# Fitting a minibinder to the MSS4 homolog

A phenylalanine juts from a short helix of the guanine nucleotide exchange factor MSS4 homolog, where two helices of a 64-residue minibinder meet it. All structures and outcomes here are computed predictions, not laboratory measurements.

The target: MDGNNECSNKTETEPKHFEKEIEDGMNRRTIKCKYCQSVILTPGSGDYFERDFQLPLMKQKKEACPETECVSSFWVVKDMFTFQNVGFSNTVGTTKYLTCADCEAGPIGYHDLNTRISYVALNRVSHTN

The starting binder: QLLKQFSDEPRILSPRELVEELSRVFGMPEEEVKEKLYEILDEIDAFMTAREIAELFYDRFINQ

Structure prediction before any mutation:
């Protein structure tokens, strides 16, 4: 049982773009909003994890997002109070989406209400010093 | 009333901001506030004001 076809291999591997950002399985650098540069996570605050998830397309604030895309690389945050400037937006089922609290761009990831684990998509944030 | 100390303007509040404000106004230790926020997180919406969130928190955990 290998049901390997949902977000299977688009075109190019994300792992090689992120290899330099992972140190001891954690974010080596500060993670910031792509649009307003607000700090999302400080160094060492997220654990690297790969999983496929259909995440709504990134939009400005408030509107429900009907379209999704597959995202495969995440920083896992087990304590939501670790976030610096993240807001929680709408809930769909057991999923609560994450946004930048300052500019409302999102979703940058999601929070699972059952497990209380948060996931920040690497391709939706900036990694800087 | 204590709830008036919370903003009634719509804006996204971070979890950290919520813990700080709820702890300050209600005199509850931050670690206790964190756990209680987890209990009601599914009821908190991006369109709720800080005052509305505080009212929910108060009604659920303080006004007993």
């Amino acid at each position: 049982m290998d049901g390997n076809n949902e977000c299977s291999n688009k075109t190019e591997t994300e792992p090689k773009h992120f290899e330099k950002e992972i140190e001891d399985g954690m974010n080596r650098r500060t993670i910031k909003c792509k649009y307003c540069q607000s700090v999302i996570l400080t160094p060492g605050s997220g654990d690297y994890f790969e999983r496929d998830f259909q995440l709504p397309l990134m939009k400005q604030k408030k509107e429900a997002c009907p379209e999704t895309e597959c995202v495969s690389s995440f920083w896992v945050v087990k304590d939501m109070f670790t976030f610096q400037n993240v807001g929680f937006s709408n809930t769909v089922g057991t999923t609560k989406y994450l946004t930048c609290a300052d500019c409302e761009a999102g979703p940058i990831g999601y929070h699972d209400l059952n497990t209380r684990i948060s996931y920040v998509a690497l391709n939706r944030v900036s990694h800087t010093n | 009333q204590l709830l008036k100390q919370f903003s009634d303007e719509p804006r996204i509040l971070s979890p950290r901001e919520l813990v700080e404000e709820l702890s300050r106004v209600f005199g509850m230790p931050e670690e206790e506030v964190k756990e209680k926020l987890y209990e009601i997180l599914d009821e908190i919406d991006a369109f709720m004001t800080a005052r509305e969130i505080a009212e929910l928190f108060y009604d659920r955990f303080i006004n007993q």

That phenylalanine is the target's Phe81, next to Met80. Each design makes one replacement in the parent, the best binder so far, and only improvements are carried forward.

## 1. F47L

Would you expect F47L to loosen the binder's hold? No, the predicted hold is about the same. The binder's loop residue Phe47 rests against target Lys62, which leucine only grazes, suggesting that this contact matters little.

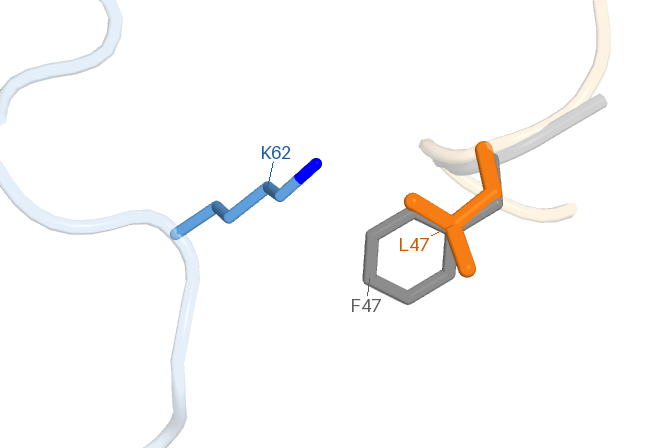
F47L beside target Lys62, with the old side chain gray, the new one orange and the target blue. The close-ups each come from a single predicted structure, whose polar contacts are dashed; only those that persist from model to model count as bonds in the text.

## 2. L41N

What does L41N do to binding? The prediction is a reduction. Leu41, on the binder's second helix, nestles among target Met80, Phe88, Lys96, His111 and Leu113. Asparagine keeps only Lys96 and Leu113, and its polar amide probably suits this largely greasy pocket poorly.

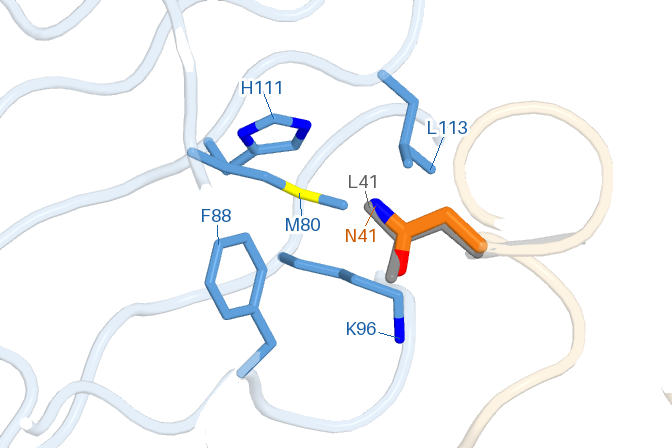
L41N among target Met80, Phe88, Lys96, His111 and Leu113.

## 3. K34M

Does K34M improve binding? No, it makes predicted binding worse. At this second-helix position, lysine and methionine both lie against target Phe81, so the contacts don't explain the decline. Lysine's positive charge may contribute something.

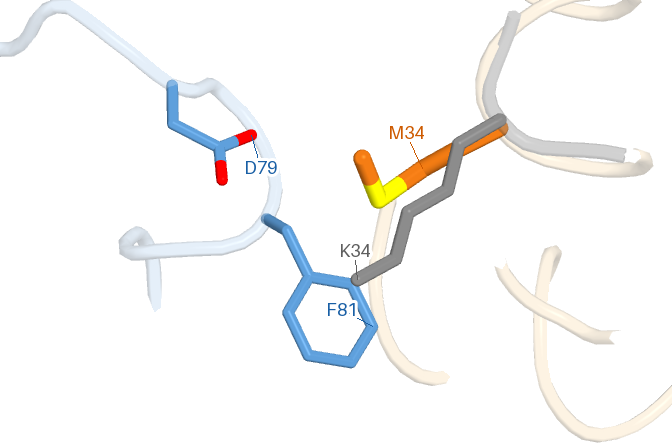
K34M near target Asp79 and Phe81.

## 4. L41F

Does the L41F design hold on more tightly? Seemingly not; its modelled grip stays similar. Phenylalanine reaches the same target residues as leucine, so the pocket appears to accept a larger hydrophobic group. Elsewhere, the binder's backbone gains hydrogen bonds to target Asn90 and Thr91, while its Arg16 and Phe47 lose contacts.

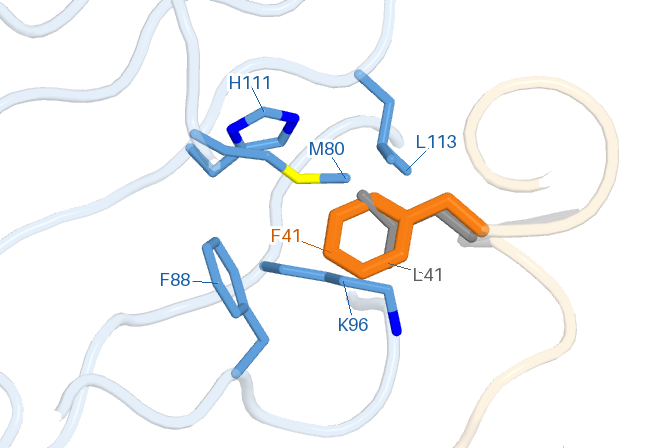
L41F among target Met80, Phe88 and their neighbors.

## 5. L41G

If we introduce L41G, should the binder improve? No, expect a steep decline. Glycine leaves no side chain for the pocket around target Met80 and Phe88, and the binder no longer has a reliably predicted placement. Hydrophobic bulk here seems to anchor the interface, though glycine may also destabilize the helix.

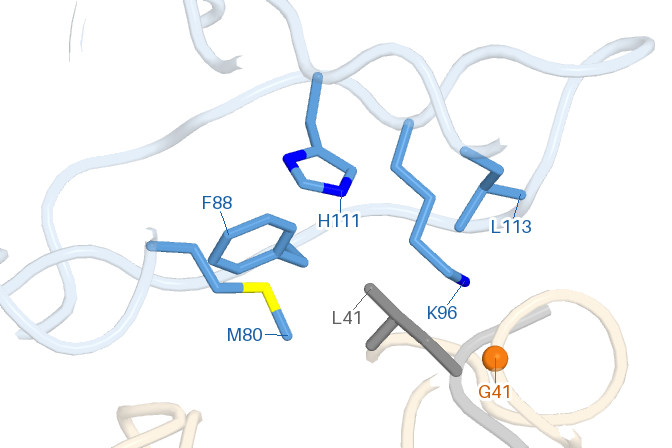
L41G with target Met80, Phe88 and their neighbors.

## 6. R16Y

Would R16Y be preferred over the parent? No, neither is predicted to bind better. Arg16, on the binder's first helix, hydrogen-bonds to the backbone of target Phe81. Tyrosine merely brushes target Phe81 and Phe83, so that bond looks dispensable.

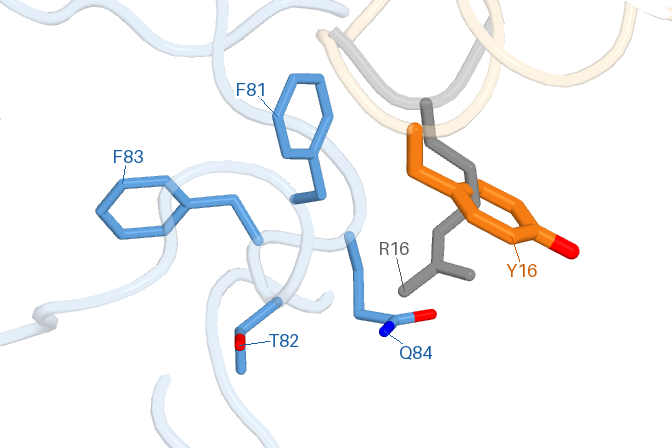
R16Y beside target Phe81, Thr82, Phe83 and Gln84.

## 7. D42P

Would you expect D42P to loosen the hold? No, it is predicted to tighten it, and this design becomes the parent. Asp42, near the end of the binder's second helix, hardly reaches target Thr91 and Leu113. Proline sits against Leu113 and its backbone hydrogen-bonds to Thr91, while binder Ala46 gains a backbone bond to target Asn90. Proline's rigid ring may steer the following loop toward the target.

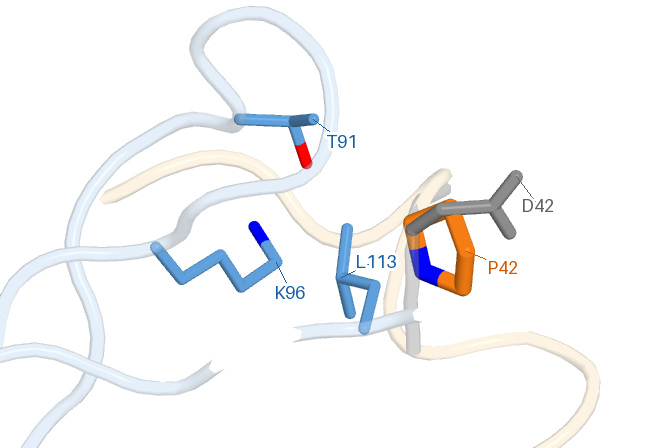
D42P near target Thr91, Lys96 and Leu113.

## 8. I12G

What's the outcome of I12G? A large reduction in predicted binding. Ile12, in the loop before the binder's first helix, leans on target Ala101 and Glu104. Glycine makes no lasting contact, and binder Pro15 slips off target Met80 and Phe88, suggesting that isoleucine pins this whole segment.

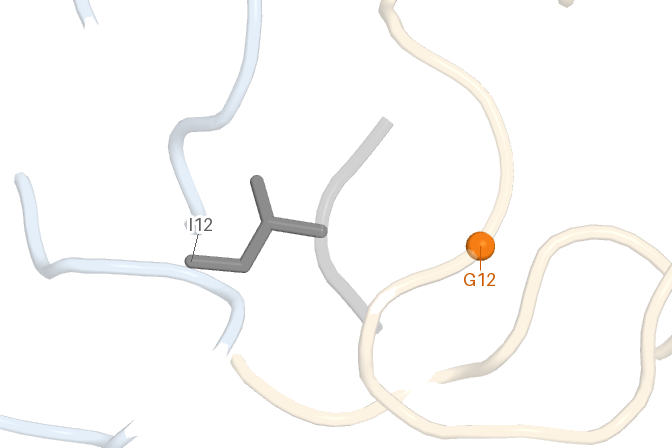
I12G, with the old binder laid onto the new pose.

## 9. A46K

Does A46K improve binding? No, the prediction is roughly neutral. Like alanine, lysine at this loop position touches target Ser89 and hydrogen-bonds through its backbone to target Asn90. A backbone bond needs no particular side chain, which may explain the tolerance.

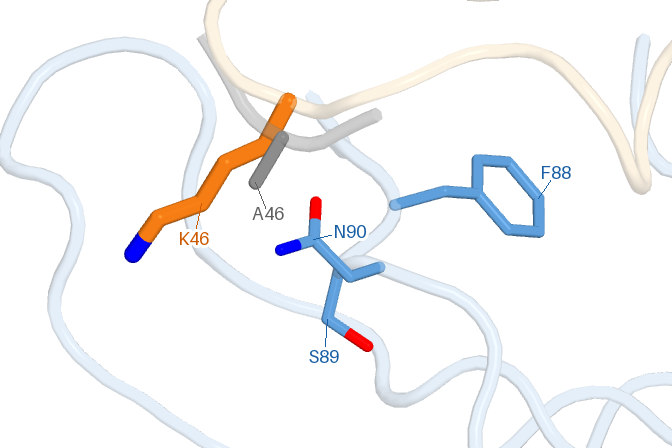
A46K beside target Phe88, Ser89 and Asn90.

## 10. Y38K

Does the Y38K design grip more tightly? Seemingly not; its modelled grip loosens. Tyr38, on the binder's second helix, lies against target Met80, Phe81 and Arg116 and hydrogen-bonds to Met80's backbone. Lysine loses Met80 altogether, and binder Glu35 loses its salt bridge to Arg116. A positive charge beside that arginine is probably unwelcome.

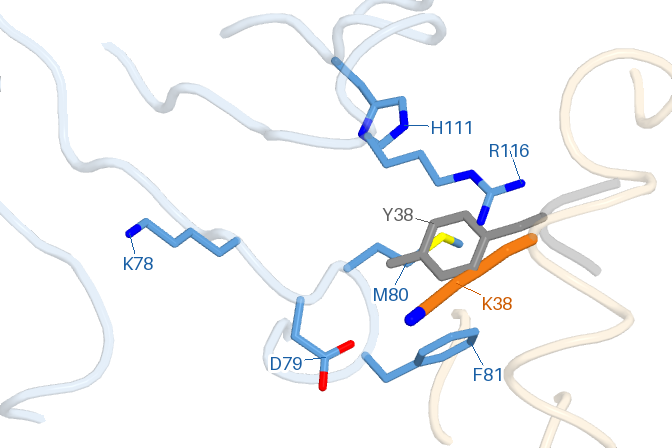
Y38K near target Met80, Phe81 and Arg116.

## 11. Y38F

Should we expect Y38F to improve the binder? No, expect a decline. Phenylalanine preserves the ring's contacts with target Met80, Phe81 and Arg116, but lacks the hydroxyl that bonds to Met80's backbone. Both replacements here lose that bond, which suggests that it matters.

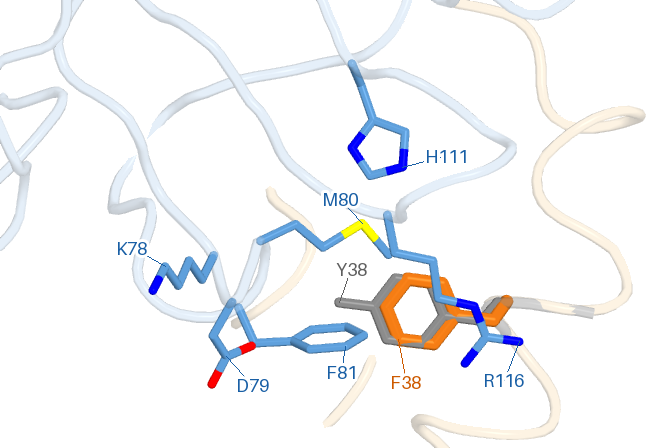
Y38F near target Met80, Phe81 and Arg116.

## 12. S14T

Would S14T be preferred over the parent? Yes, it is predicted to bind better, and it joins D42P in the new parent. Ser14, just before the binder's first helix, hydrogen-bonds to the backbone of target Gln84. Threonine instead settles against target Asn85, and its extra methyl group may give a snugger fit.

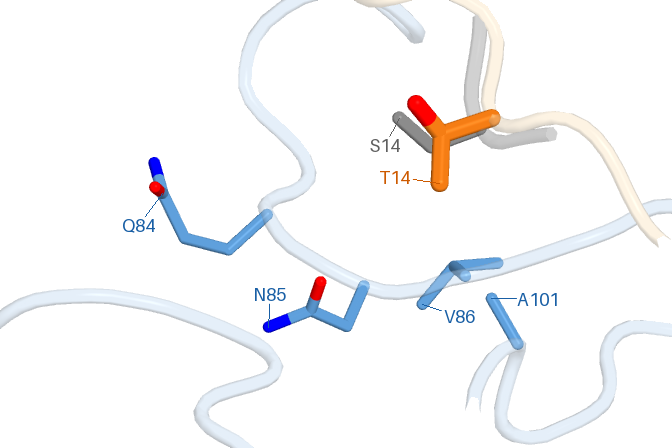
S14T beside target Gln84, Asn85, Val86 and Ala101.

## 13. A46E

Would you expect A46E to loosen the hold? No, the computed hold is essentially unchanged. Glutamate keeps alanine's interactions with target Ser89 and Asn90 and adds contact with target Lys62 and Asn90, while binder Asp45 loses touch with Asn90. Either charge appears acceptable here.

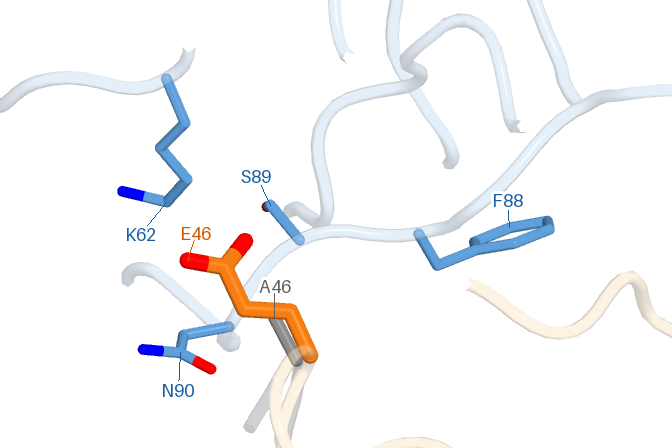
A46E near target Lys62, Ser89 and Asn90.

## 14. K34F

What does K34F do to binding? The prediction is a sharp reduction. Phenylalanine touches target Met80 as well as Phe81, but binder Leu37 and Tyr38 both lose Phe81. Tyr38 also trades its hydrogen bond to Met80 for bonds to target His111 and Leu113. The ring seems to crowd its neighbors out of place.

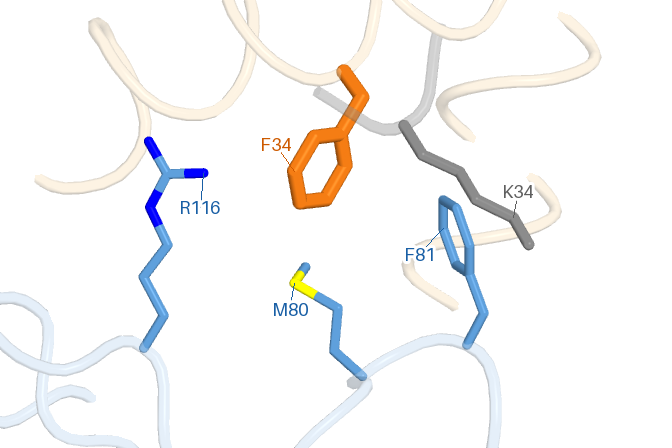
K34F beside target Met80, Phe81 and Arg116.

## 15. L37F

Does L37F improve binding? No, it makes predicted binding far worse. Leu37, on the binder's second helix, touches target Phe81, and phenylalanine adds target Met80. The contacts don't explain so large a drop, though the ring may be too bulky for this spot.

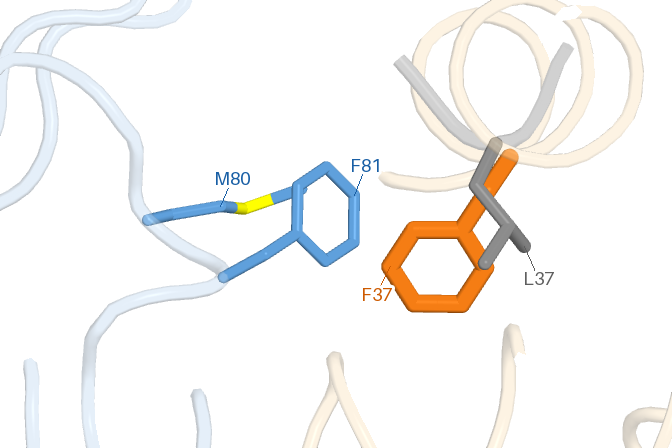
L37F beside target Met80 and Phe81.

## 16. D45Q

Does the D45Q design hold on more tightly? Seemingly yes: predicted binding improves, and it becomes the parent. Aspartate and glutamine at this loop position both rest against target Asn90, so the contacts offer no explanation. Removing the negative charge or lengthening the side chain may help.

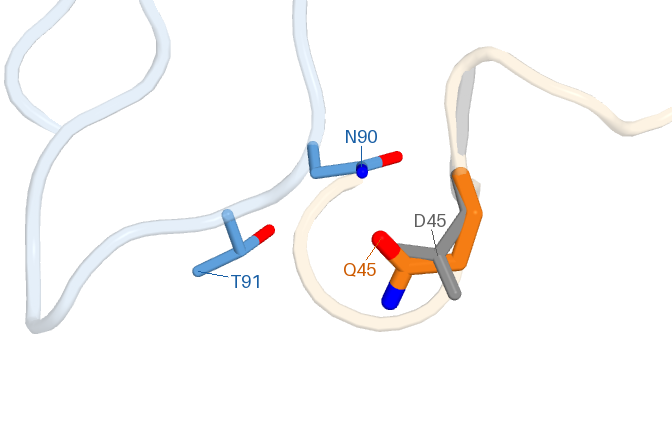
D45Q near target Asn90 and Thr91.

## 17. T14N

If we introduce T14N, should the binder improve? No, expect a large decline. Asparagine gives up threonine's contact with target Asn85 for a hydrogen bond to target Gln84's backbone, and binder Pro15 loses target Met80. Serine makes that bond too and also trails threonine, so shape seems to count for more here.

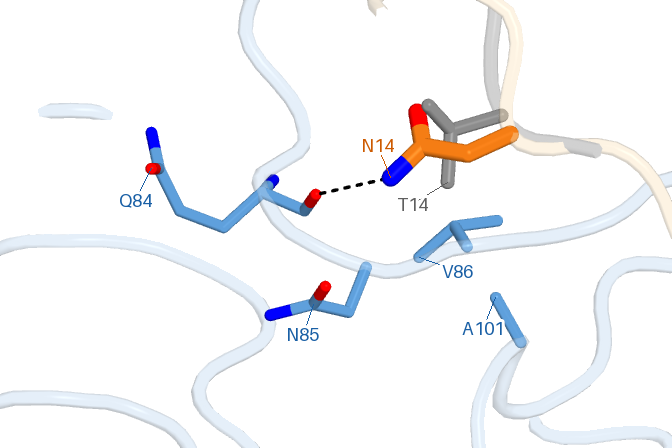
T14N beside target Gln84, Asn85, Val86 and Ala101.

## 18. I12R

Would I12R be preferred over the parent? No, the parent is predicted to bind far better. Arginine might seem a natural partner for target Glu104, yet it loses isoleucine's contacts there and at target Ala101 without finding stable new ones. As with glycine, binder Pro15 loses target Met80. The position apparently needs a compact hydrophobic group.

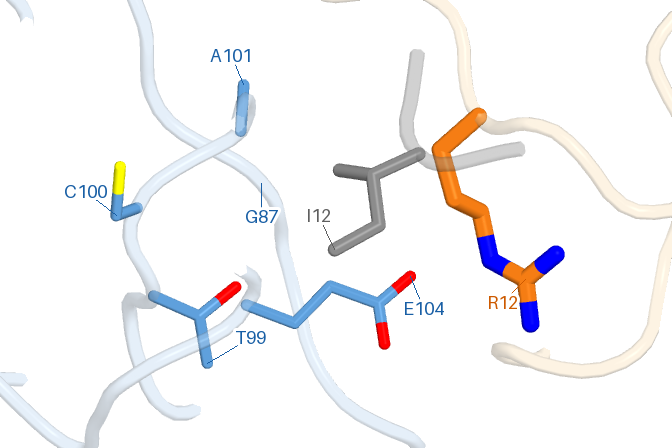
I12R near target Gly87, Ala101 and Glu104.

## What this target wants

The best design combines S14T, D42P and D45Q. Its interface is modelled with confidence, and it is predicted to bind far better than the starting binder.

Its sequence: QLLKQFSDEPRILTPRELVEELSRVFGMPEEEVKEKLYEILPEIQAFMTAREIAELFYDRFINQ

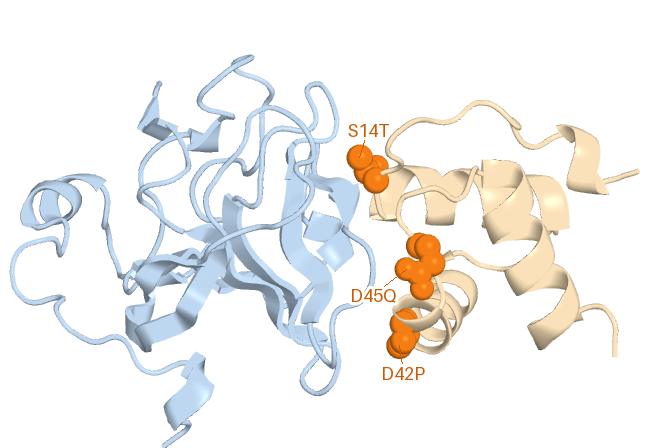
The final complex, with the target pale blue, the binder pale orange and the S14T, D42P and D45Q side chains as orange spheres.

The predictions favor close hydrophobic coverage of the target's Met80, Phe81 and Phe88. On the binder, position 41 wants leucine or phenylalanine, and position 38 wants tyrosine, hydroxyl included. Lys34 and Leu37 are best kept, surrounding target Phe81 together with binder Pro15 and Val19.

Around that core, the predictions favor a binder with branched Ile12 and Thr14 on one side, and rigid Pro42 and neutral Gln45 on the other, near target Thr91 and Asn90. Binder positions 16, 46 and 47 tolerate the replacements tried.

They argue against glycine or arginine at binder position 12, asparagine at 14, glycine or asparagine at 41, methionine at 34, and aromatic rings at 34 or 37, even though those rings touch more of the target.